The target is a phage tail assembly chaperone (protein E, or 41 or 14) from Aureimonas phyllosphaerae, possibly a single domain of it. Its site combines exposed hydrophobic side chains, polar groups and accessible backbone, spread over loops and the neighbouring helices and strands.

Target sequence: MRIDFTRTLQSINGVPLALEVNEDGTVKTPATLGSVATTAVMAPRVVNGETQAASGPEALRALSLSLRIYEATEPLEITAEDVVYLKERIAEHWTLPIVVGRAWQMLEGA

Starting nanobody: QVQLVESGGGLVQPGRSLRLSCAASGYPIRGSLVAWYRQAPGKQRELVASIELATYIYYADSVKGRFTISRDNGKNTVYLQMNSLKPEDTAVYYCNVQKGNYWGQGTQVTVSS

Folding the sequences together gives this model.
């Protein structure tokens, strides 16, 4: 599947979302599919209030995907398995329905 | 191990400003739902402000226009800028990361003549 990770997430009425803004209110870091996905997969998982250590294979998977996503300037080919993994991690990390819903739409080929 | 350390509290006169900091270790602040709560003596802990995205911020009505929550992802730190302080802002202020329900120890803010 070819996914454009540079797409910016938008509110219901089309206002761009931002991870960070400057002091003057301008966007410093846009909330793109890439930034939303990489933030999620690089965050520690939490179970019962305890941060879980990533296994070596999972850490490698998360890092490898994050590097590819970070470096991509064009739509990136990813496997269906990686799409499922990204959707799962995004839903685990983010709480806002606008973030999870927009990211899932994009990962499903919208 | 996740640790949250609040700082920046103190005794100030009404109308003055304070800036609280919440430094996190062992957990990334970027993209996390982080909140400031406060608890005055004899009262329940109340939500003051929260941030998940810079474009999705909540403020309690009692602090809107006076307090500003922000974060510096490079320092893994969340701030609460408190302007035009009033005696009713007197409380212990706590930082919270909702994922995992992590809390700091709190920092005292006292606003009095």
């Amino acid at each position: 599947m070819r996914i454009d990770f540079t797409r910016t997430l938008q509110s219901i009425n089309g206002v761009p979302l931002a991870l960070e803004v400057n002091e003057d209110g301008t966007v410093k870091t846009p909330a793109t599919l890439g930034s939303v996905a990489t933030t999620a997969v690089m965050a520690p998982r939490v179970v019962n209030g305890e941060t879980q250590a990533a296994s070596g294979p999972e850490a490698l998977r998360a890092l490898s995907l994050s590097l590819r996503i970070y470096e991509a300037t064009e739509p990136l080919e990813i496997t269906a398995e990686d799409v499922v993994y990204l959707k799962e991690r995004i839903a685990e990390h983010w709480t806002l329905p606008i973030v999870v819903g927009r990211a899932w739409q994009m990962l499903e080929g919208a | 191990q996740v640790q949250l350390v609040e700082s920046g509290g103190g005794l100030v006169q009404p109308g003055r400003s304070l800036r609280l900091s919440c430094a996190a270790s062992g957990y990334p602040i970027r993209g996390s739902l982080v909140a400031w709560y406060r608890q005055a003596p004899g009262k329940q802990r109340e939500l003051v402000a929260s941030i998940e995205l810079a474009t999705y911020i909540y403020y309690a009505d009692s602090v809107k226009g006076r307090f500003t929550i922000s974060r510096d992802n490079g320092k893994n730190t969340v701030y609460l800028q408190m302007n035009s302080l009033k005696p009713e802002d007197t409380a212990v202020y706590y930082c919270n990361v909702q994922k995992g329900n992590y809390w700091g120890q709190g920092t005292q803010v006292t606003v009095s003549s």

Both chains are numbered sequentially, with no antibody numbering scheme. All structures and binding outcomes here are computed, not measured.

At the start, the binder's CDR2 lies against target L17 to V21 and W94 to V99. CDR1 meets target A43, P44 and H93, while CDR3 reaches target V46, T51 and E92. Each candidate makes one or more swaps in the template, the best binder so far, and is compared with it.

If the binder is edited by Y27M, G31W and Y56I, it is predicted to bind much less strongly. In the template, Y27 rests on target P44, the G31 backbone hydrogen-bonds to target H93, and Y56 covers target L17, L96 and I98. The candidate has no reliable placement. Tryptophan may crowd the close approach that glycine allows, but the swaps cannot be judged separately.

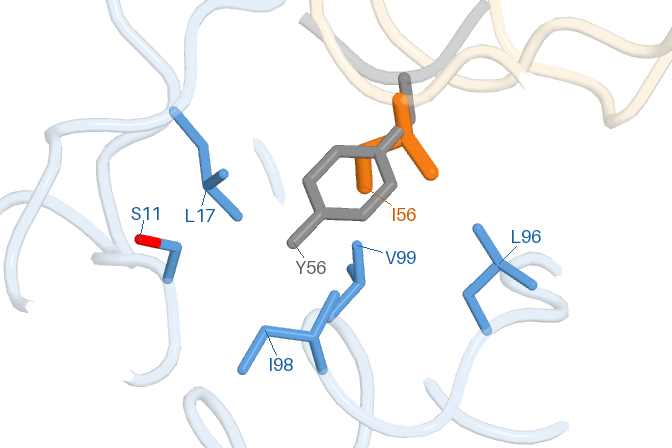
Y56I near target L17, L96 and I98, with the old side chain gray, the new one orange and target residues blue. Throughout, dashed lines are the polar contacts of just the one model drawn; a bond that most other predictions lack is treated as absent in the text.

Introduce I29L and the model gives essentially no shift in binding. Neither side chain at this CDR1 position keeps hold of the target, so exchanging these similar hydrophobic residues probably changes little at the interface. The template keeps I29.

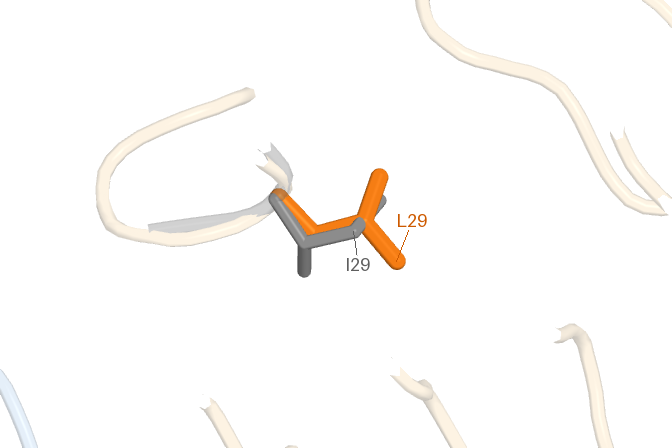
I29L, with no target residue close enough to draw.

Between the template and its I57T variant, neither is clearly the better predicted binder. This CDR2 position makes no lasting target contact with either residue. Binder E52 picks up a hydrogen bond to the backbone of target L96, without evident benefit, and the swap is set aside.

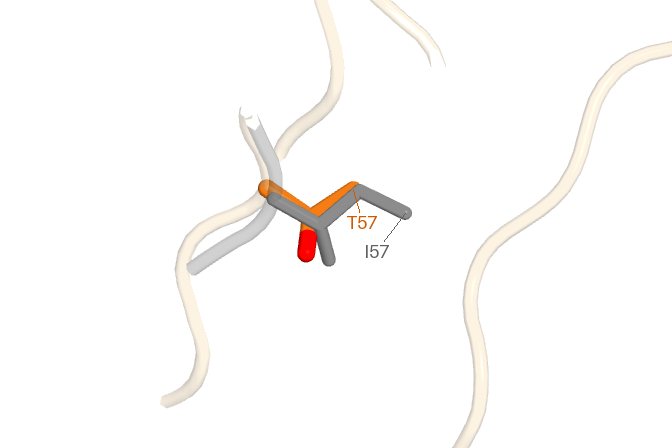
I57T, with no target residue within drawing range.

With the template as baseline, A54G, T55L and G100Q sharply lower predicted affinity. Binder A54 pairs its backbone with target A18 and L19 and leans on target E20 and V21. T55 touches target L17 and A18, bonding to the latter's backbone, while G100 only grazes target V46 and G49. No dependable complex emerges after the swaps. A more flexible glycine and the loss of threonine's hydroxyl could both loosen the CDR2 pairing, though neither is tested alone.

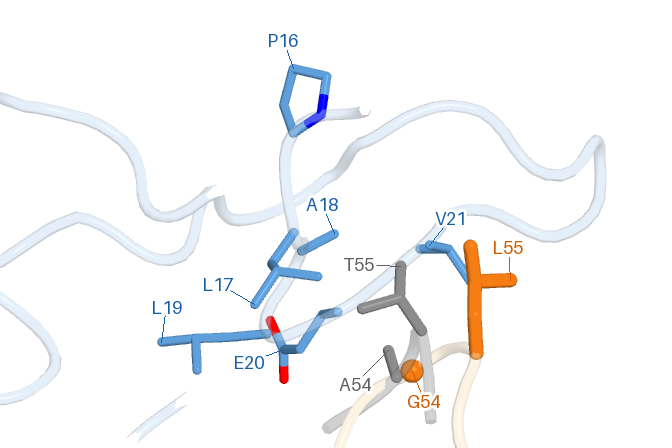
A54G and T55L alongside target P16 to V21.

According to the model, Y27H, S32A and Y56F greatly decrease binding. They shrink the ring on target P44, remove a hydroxyl at the fringe of target H93, and remove another from the ring over target L17, L96 and I98. The changes look mild, yet the binder finds no convincing position, and the contacts do not reveal why.

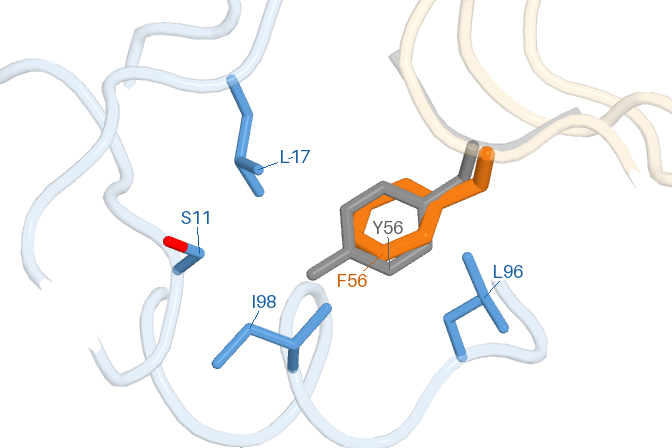
Y56F beside target S11, L17, L96 and I98.

Candidate A54K has an unfavorable predicted effect on binding. Alanine fits against target E20 and V21 while its backbone pairs with the target's. Lysine might seem a partner for acidic E20, but the model cannot place this variant with any assurance. A long side chain probably suits such a close backbone approach poorly.

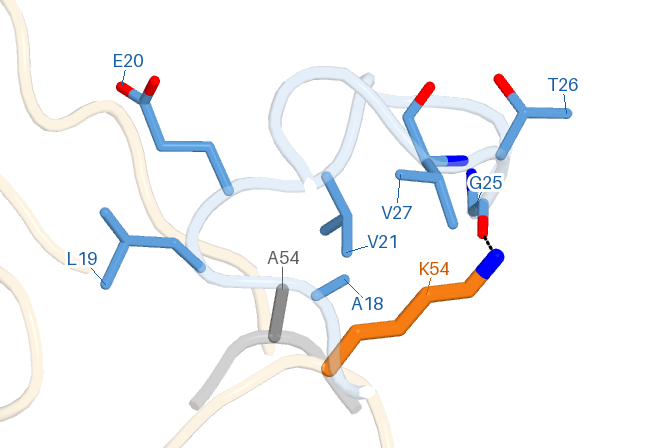
A54K near target A18 to V21 and G25 to V27.

If the binder carries N101I, it is expected to bind more strongly. Asparagine at this CDR3 position has no stable partner, whereas isoleucine settles against target V46 and G49, a plausible nonpolar match. Elsewhere, binder Y27 gains contact with target A43 and H93, including a hydrogen bond to the histidine. Binder P28 leaves target P44, and K99 lets go of target V46 and E92. The gain may therefore reflect both new packing and a rearranged interface. This candidate becomes the template.

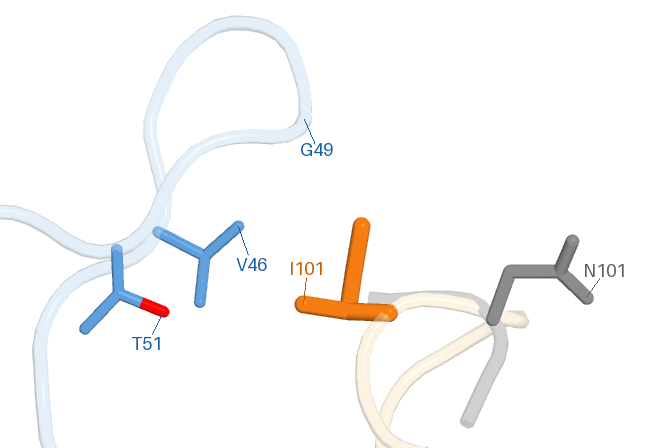
N101I with target V46, G49 and T51.

Introduce Y56W and the prediction is a decline in binding. Tyrosine in the current template lies on target L96 and I98. Tryptophan keeps these and also reaches target L17, but binder L53 loses target L19. The larger ring may nudge CDR2 out of its fit, so wider coverage by one residue need not help the whole.

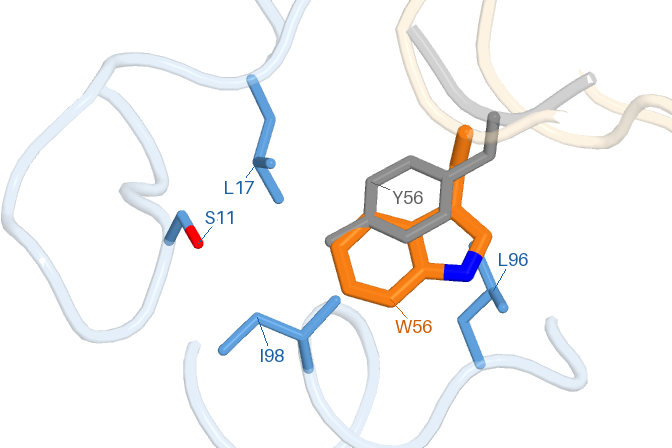
Y56W among target S11, L17, L96 and I98.

Of the template and the E52D variant, the template is by far the better predicted binder. Binder E52 lies along target W94, T95 and L96 and hydrogen-bonds to both the side chain and backbone of T95. Aspartate keeps the charge but is one methylene shorter, and no trustworthy complex results. Reach and geometry appear to matter here beyond charge.

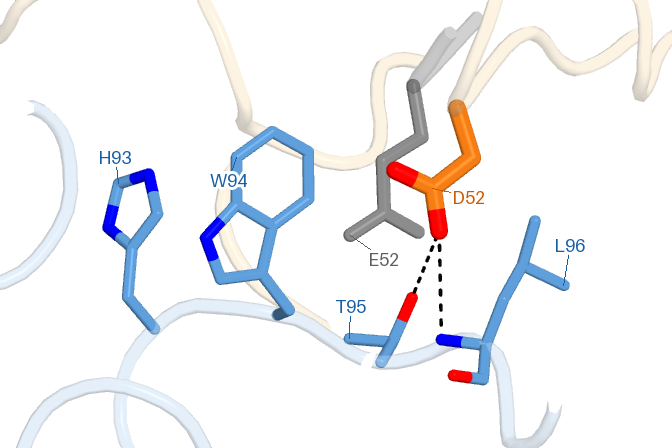
E52D next to target H93 to L96.

Against the template, R30I, T55G and I101N lower computed affinity. Binder R30 only brushes target L19, E20, T29 and T39, while I30 sits on L19 and bonds through its backbone to target H93. However, binder Y27 and G31 lose their hydrogen bonds to that histidine. Glycine gives up T55's faint touch on target L17 and A18, and N101 abandons target V46 and G49. Undoing the earlier isoleucine gain is a likely contributor, though not isolated here.

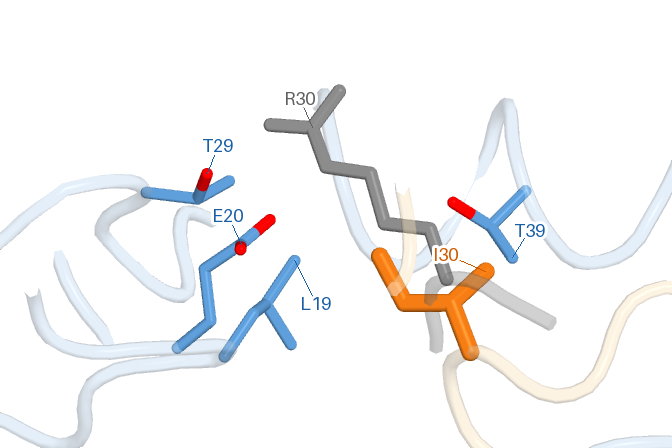
R30I near target L19, E20, T29 and T39.

In the structural model, S32T leaves binding about unchanged. Serine and threonine both skim target H93, so the added methyl group seems to find little to do. Binder K99 regains its bond to the target E92 backbone, and Y27 slips off target A43. The template keeps S32.

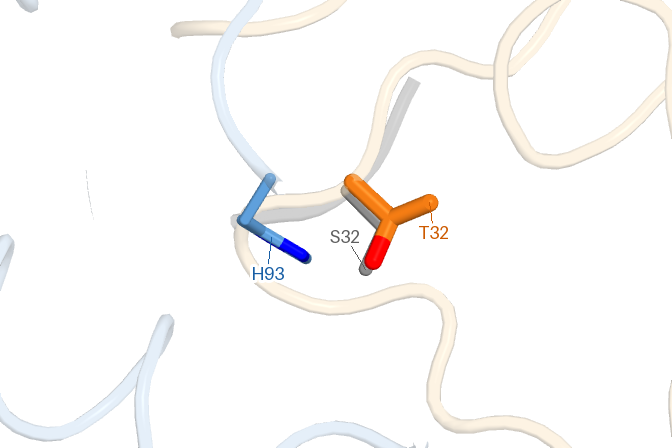
S32T beside target H93.

Candidate Y102F has a favorable predicted effect on binding. The CDR3 tyrosine touches and hydrogen-bonds to target T51. Phenylalanine, lacking the hydroxyl, rests instead on target V46, which binder I101 also contacts. Binder P28 returns to target P44 and E52 bonds to the target L96 backbone, while Y27 loses target A43 and H93. Gathering hydrophobic groups around V46 may outweigh the lost polar contacts in this setting. The template now carries I101 and F102.

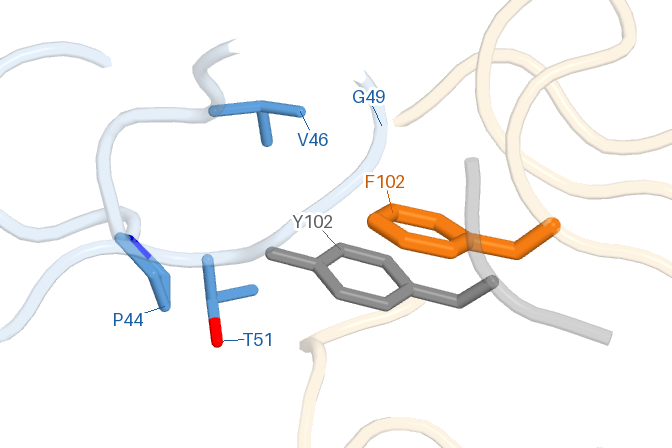
Y102F with target P44, V46, G49 and T51.

If the binder takes G26S, L33A and Y56E, it is predicted to bind about as strongly. S26 loses glycine's slight contact with target P44 and T51, and A33 scarcely reaches target T95, where leucine rested. E56 still lies against target L17 and L96, presumably through its methylenes, but not I98. Binder L53 also loses target L96. An aromatic ring at 56 thus looks dispensable, at least in this combination. The template stays as it is.

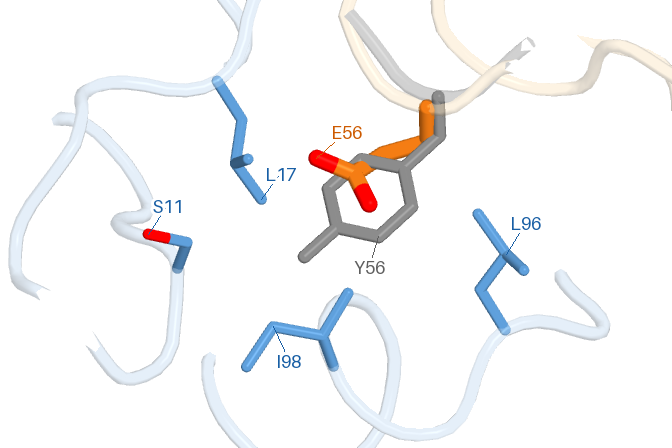
Y56E near target S11, L17, L96 and I98.

Introduce G31W, E52W and L53Y and the computed result is a steep decline in binding. In the template, G31 bonds to target H93, E52 bonds to target T95 and L96, and L53 nestles among target L17, L19, W94, L96 and V99. With large aromatics at all these positions, the model finds no credible arrangement. Crowding and the loss of glutamate's hydrogen bonds are both plausible causes.

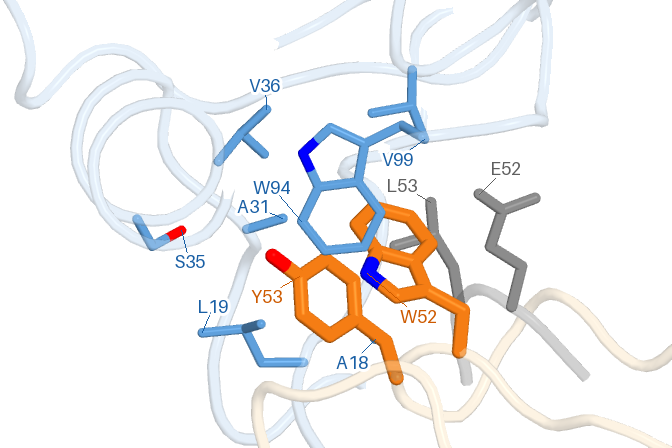
L53Y and E52W with target residues including L19, V36, W94 and V99.

Between the template and its P28R variant, the model favors the template by a wide margin. Binder P28 sits against target P44, and arginine makes no persistent contact in its place. On this template, proline may contribute both a compact packing surface and a restraint on the shape of CDR1.

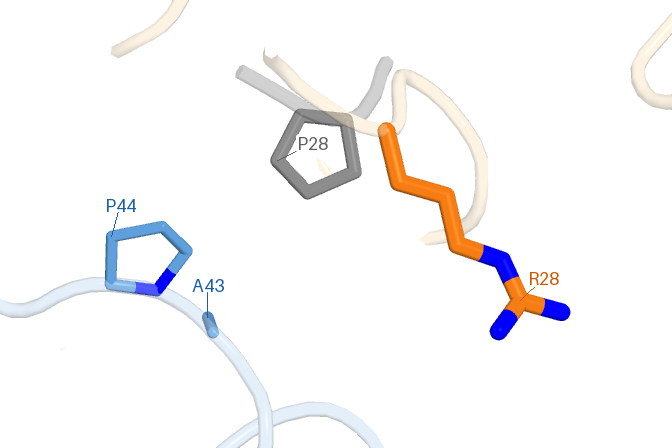
P28R beside target A43 and P44.

With the template as baseline, Q98L lowers predicted affinity. Glutamine at this CDR3 position hardly meets target H93, while leucine reaches target V46. The added hydrophobic contact does not explain the decline. Leucine might disturb a patch already occupied by binder I101 and F102, and the template keeps Q98.

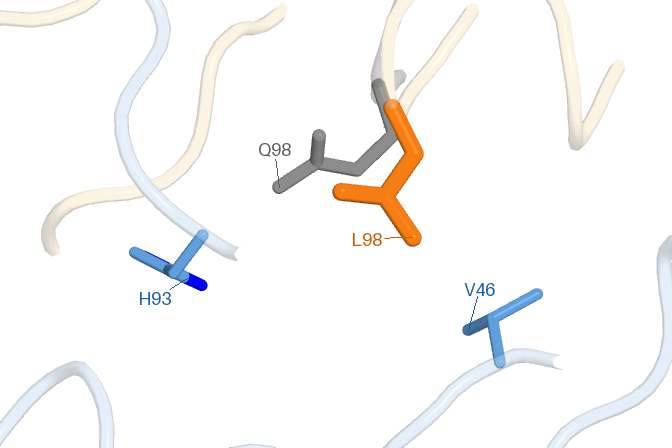
Q98L with target V46 and H93.

According to the model, P28R, Y58T and F102Y together increase binding. R28 again gives up target P44, but the restored Y102 now lies on that proline, where F102 lay on target V46. Position 58 in CDR2 has no regular target contact before or after. Binder Y27 gains target H93, S32 hydrogen-bonds to it, and R30 settles on target L19. Meanwhile, G31 loses its bond to target H93, L33 leaves target T95, and E52 loses its bond to target L96.

P28R alone was strongly unfavorable, and tyrosine at 102 previously trailed phenylalanine, so context evidently matters. Y102 may compensate by taking over P44, but no single swap can be credited. The candidate becomes the template.

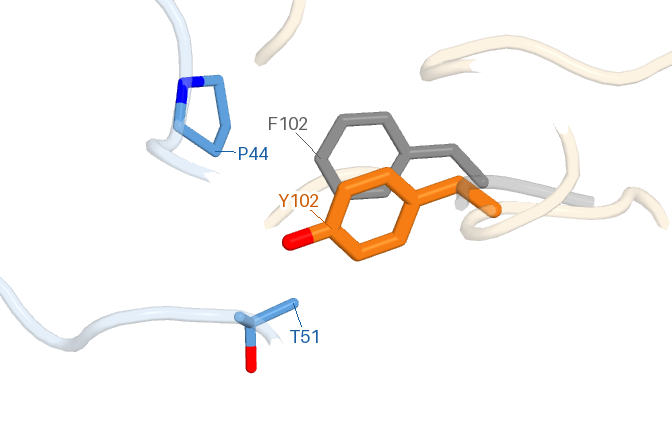
F102Y near target P44 and T51, with the old binder overlaid on the new pose.

This is the best design overall, differing from the start by P28R, Y58T and N101I. Its predicted binding is far better than the starting nanobody's, although the modelled interface is only moderately certain.

Final nanobody: QVQLVESGGGLVQPGRSLRLSCAASGYRIRGSLVAWYRQAPGKQRELVASIELATYITYADSVKGRFTISRDNGKNTVYLQMNSLKPEDTAVYYCNVQKGIYWGQGTQVTVSS

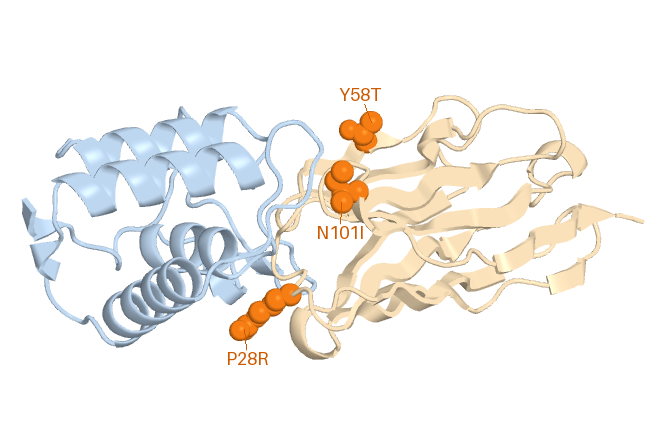
The final complex, with the target pale blue, the binder pale orange and side chains that differ from the start shown as orange spheres.

For this target, the predictions favor a closely fitted CDR2. Binder position 52 needs glutamate's reach to target T95, and position 54 suits a small residue such as alanine, with its backbone paired to target A18. L53 fills the hydrophobic patch of target L17, W94, L96 and V99, though it was never varied alone. Position 56 covers target L17 and L96 with tyrosine, and glutamate is tolerated there in one combination.

In CDR3, the predictions favor hydrophobic isoleucine at 101 against target V46 and G49, and an aromatic at 102 whose best form depends on the other swaps. Target P44 appears to want ring partners, supplied by binder Y27 together with P28 or Y102. In the final model, binder S32, Q98 and K99 add hydrogen bonds to target H93, P44 and E92, respectively, and framework N73 bonds to the target L19 backbone.

The predictions argue against aspartate at 52, lysine at 54, tryptophan at 56, leucine at 98, and arginine at 28 on its own. Bulky aromatics at 31, 52 and 53 are also suspect, though tested only alongside other swaps.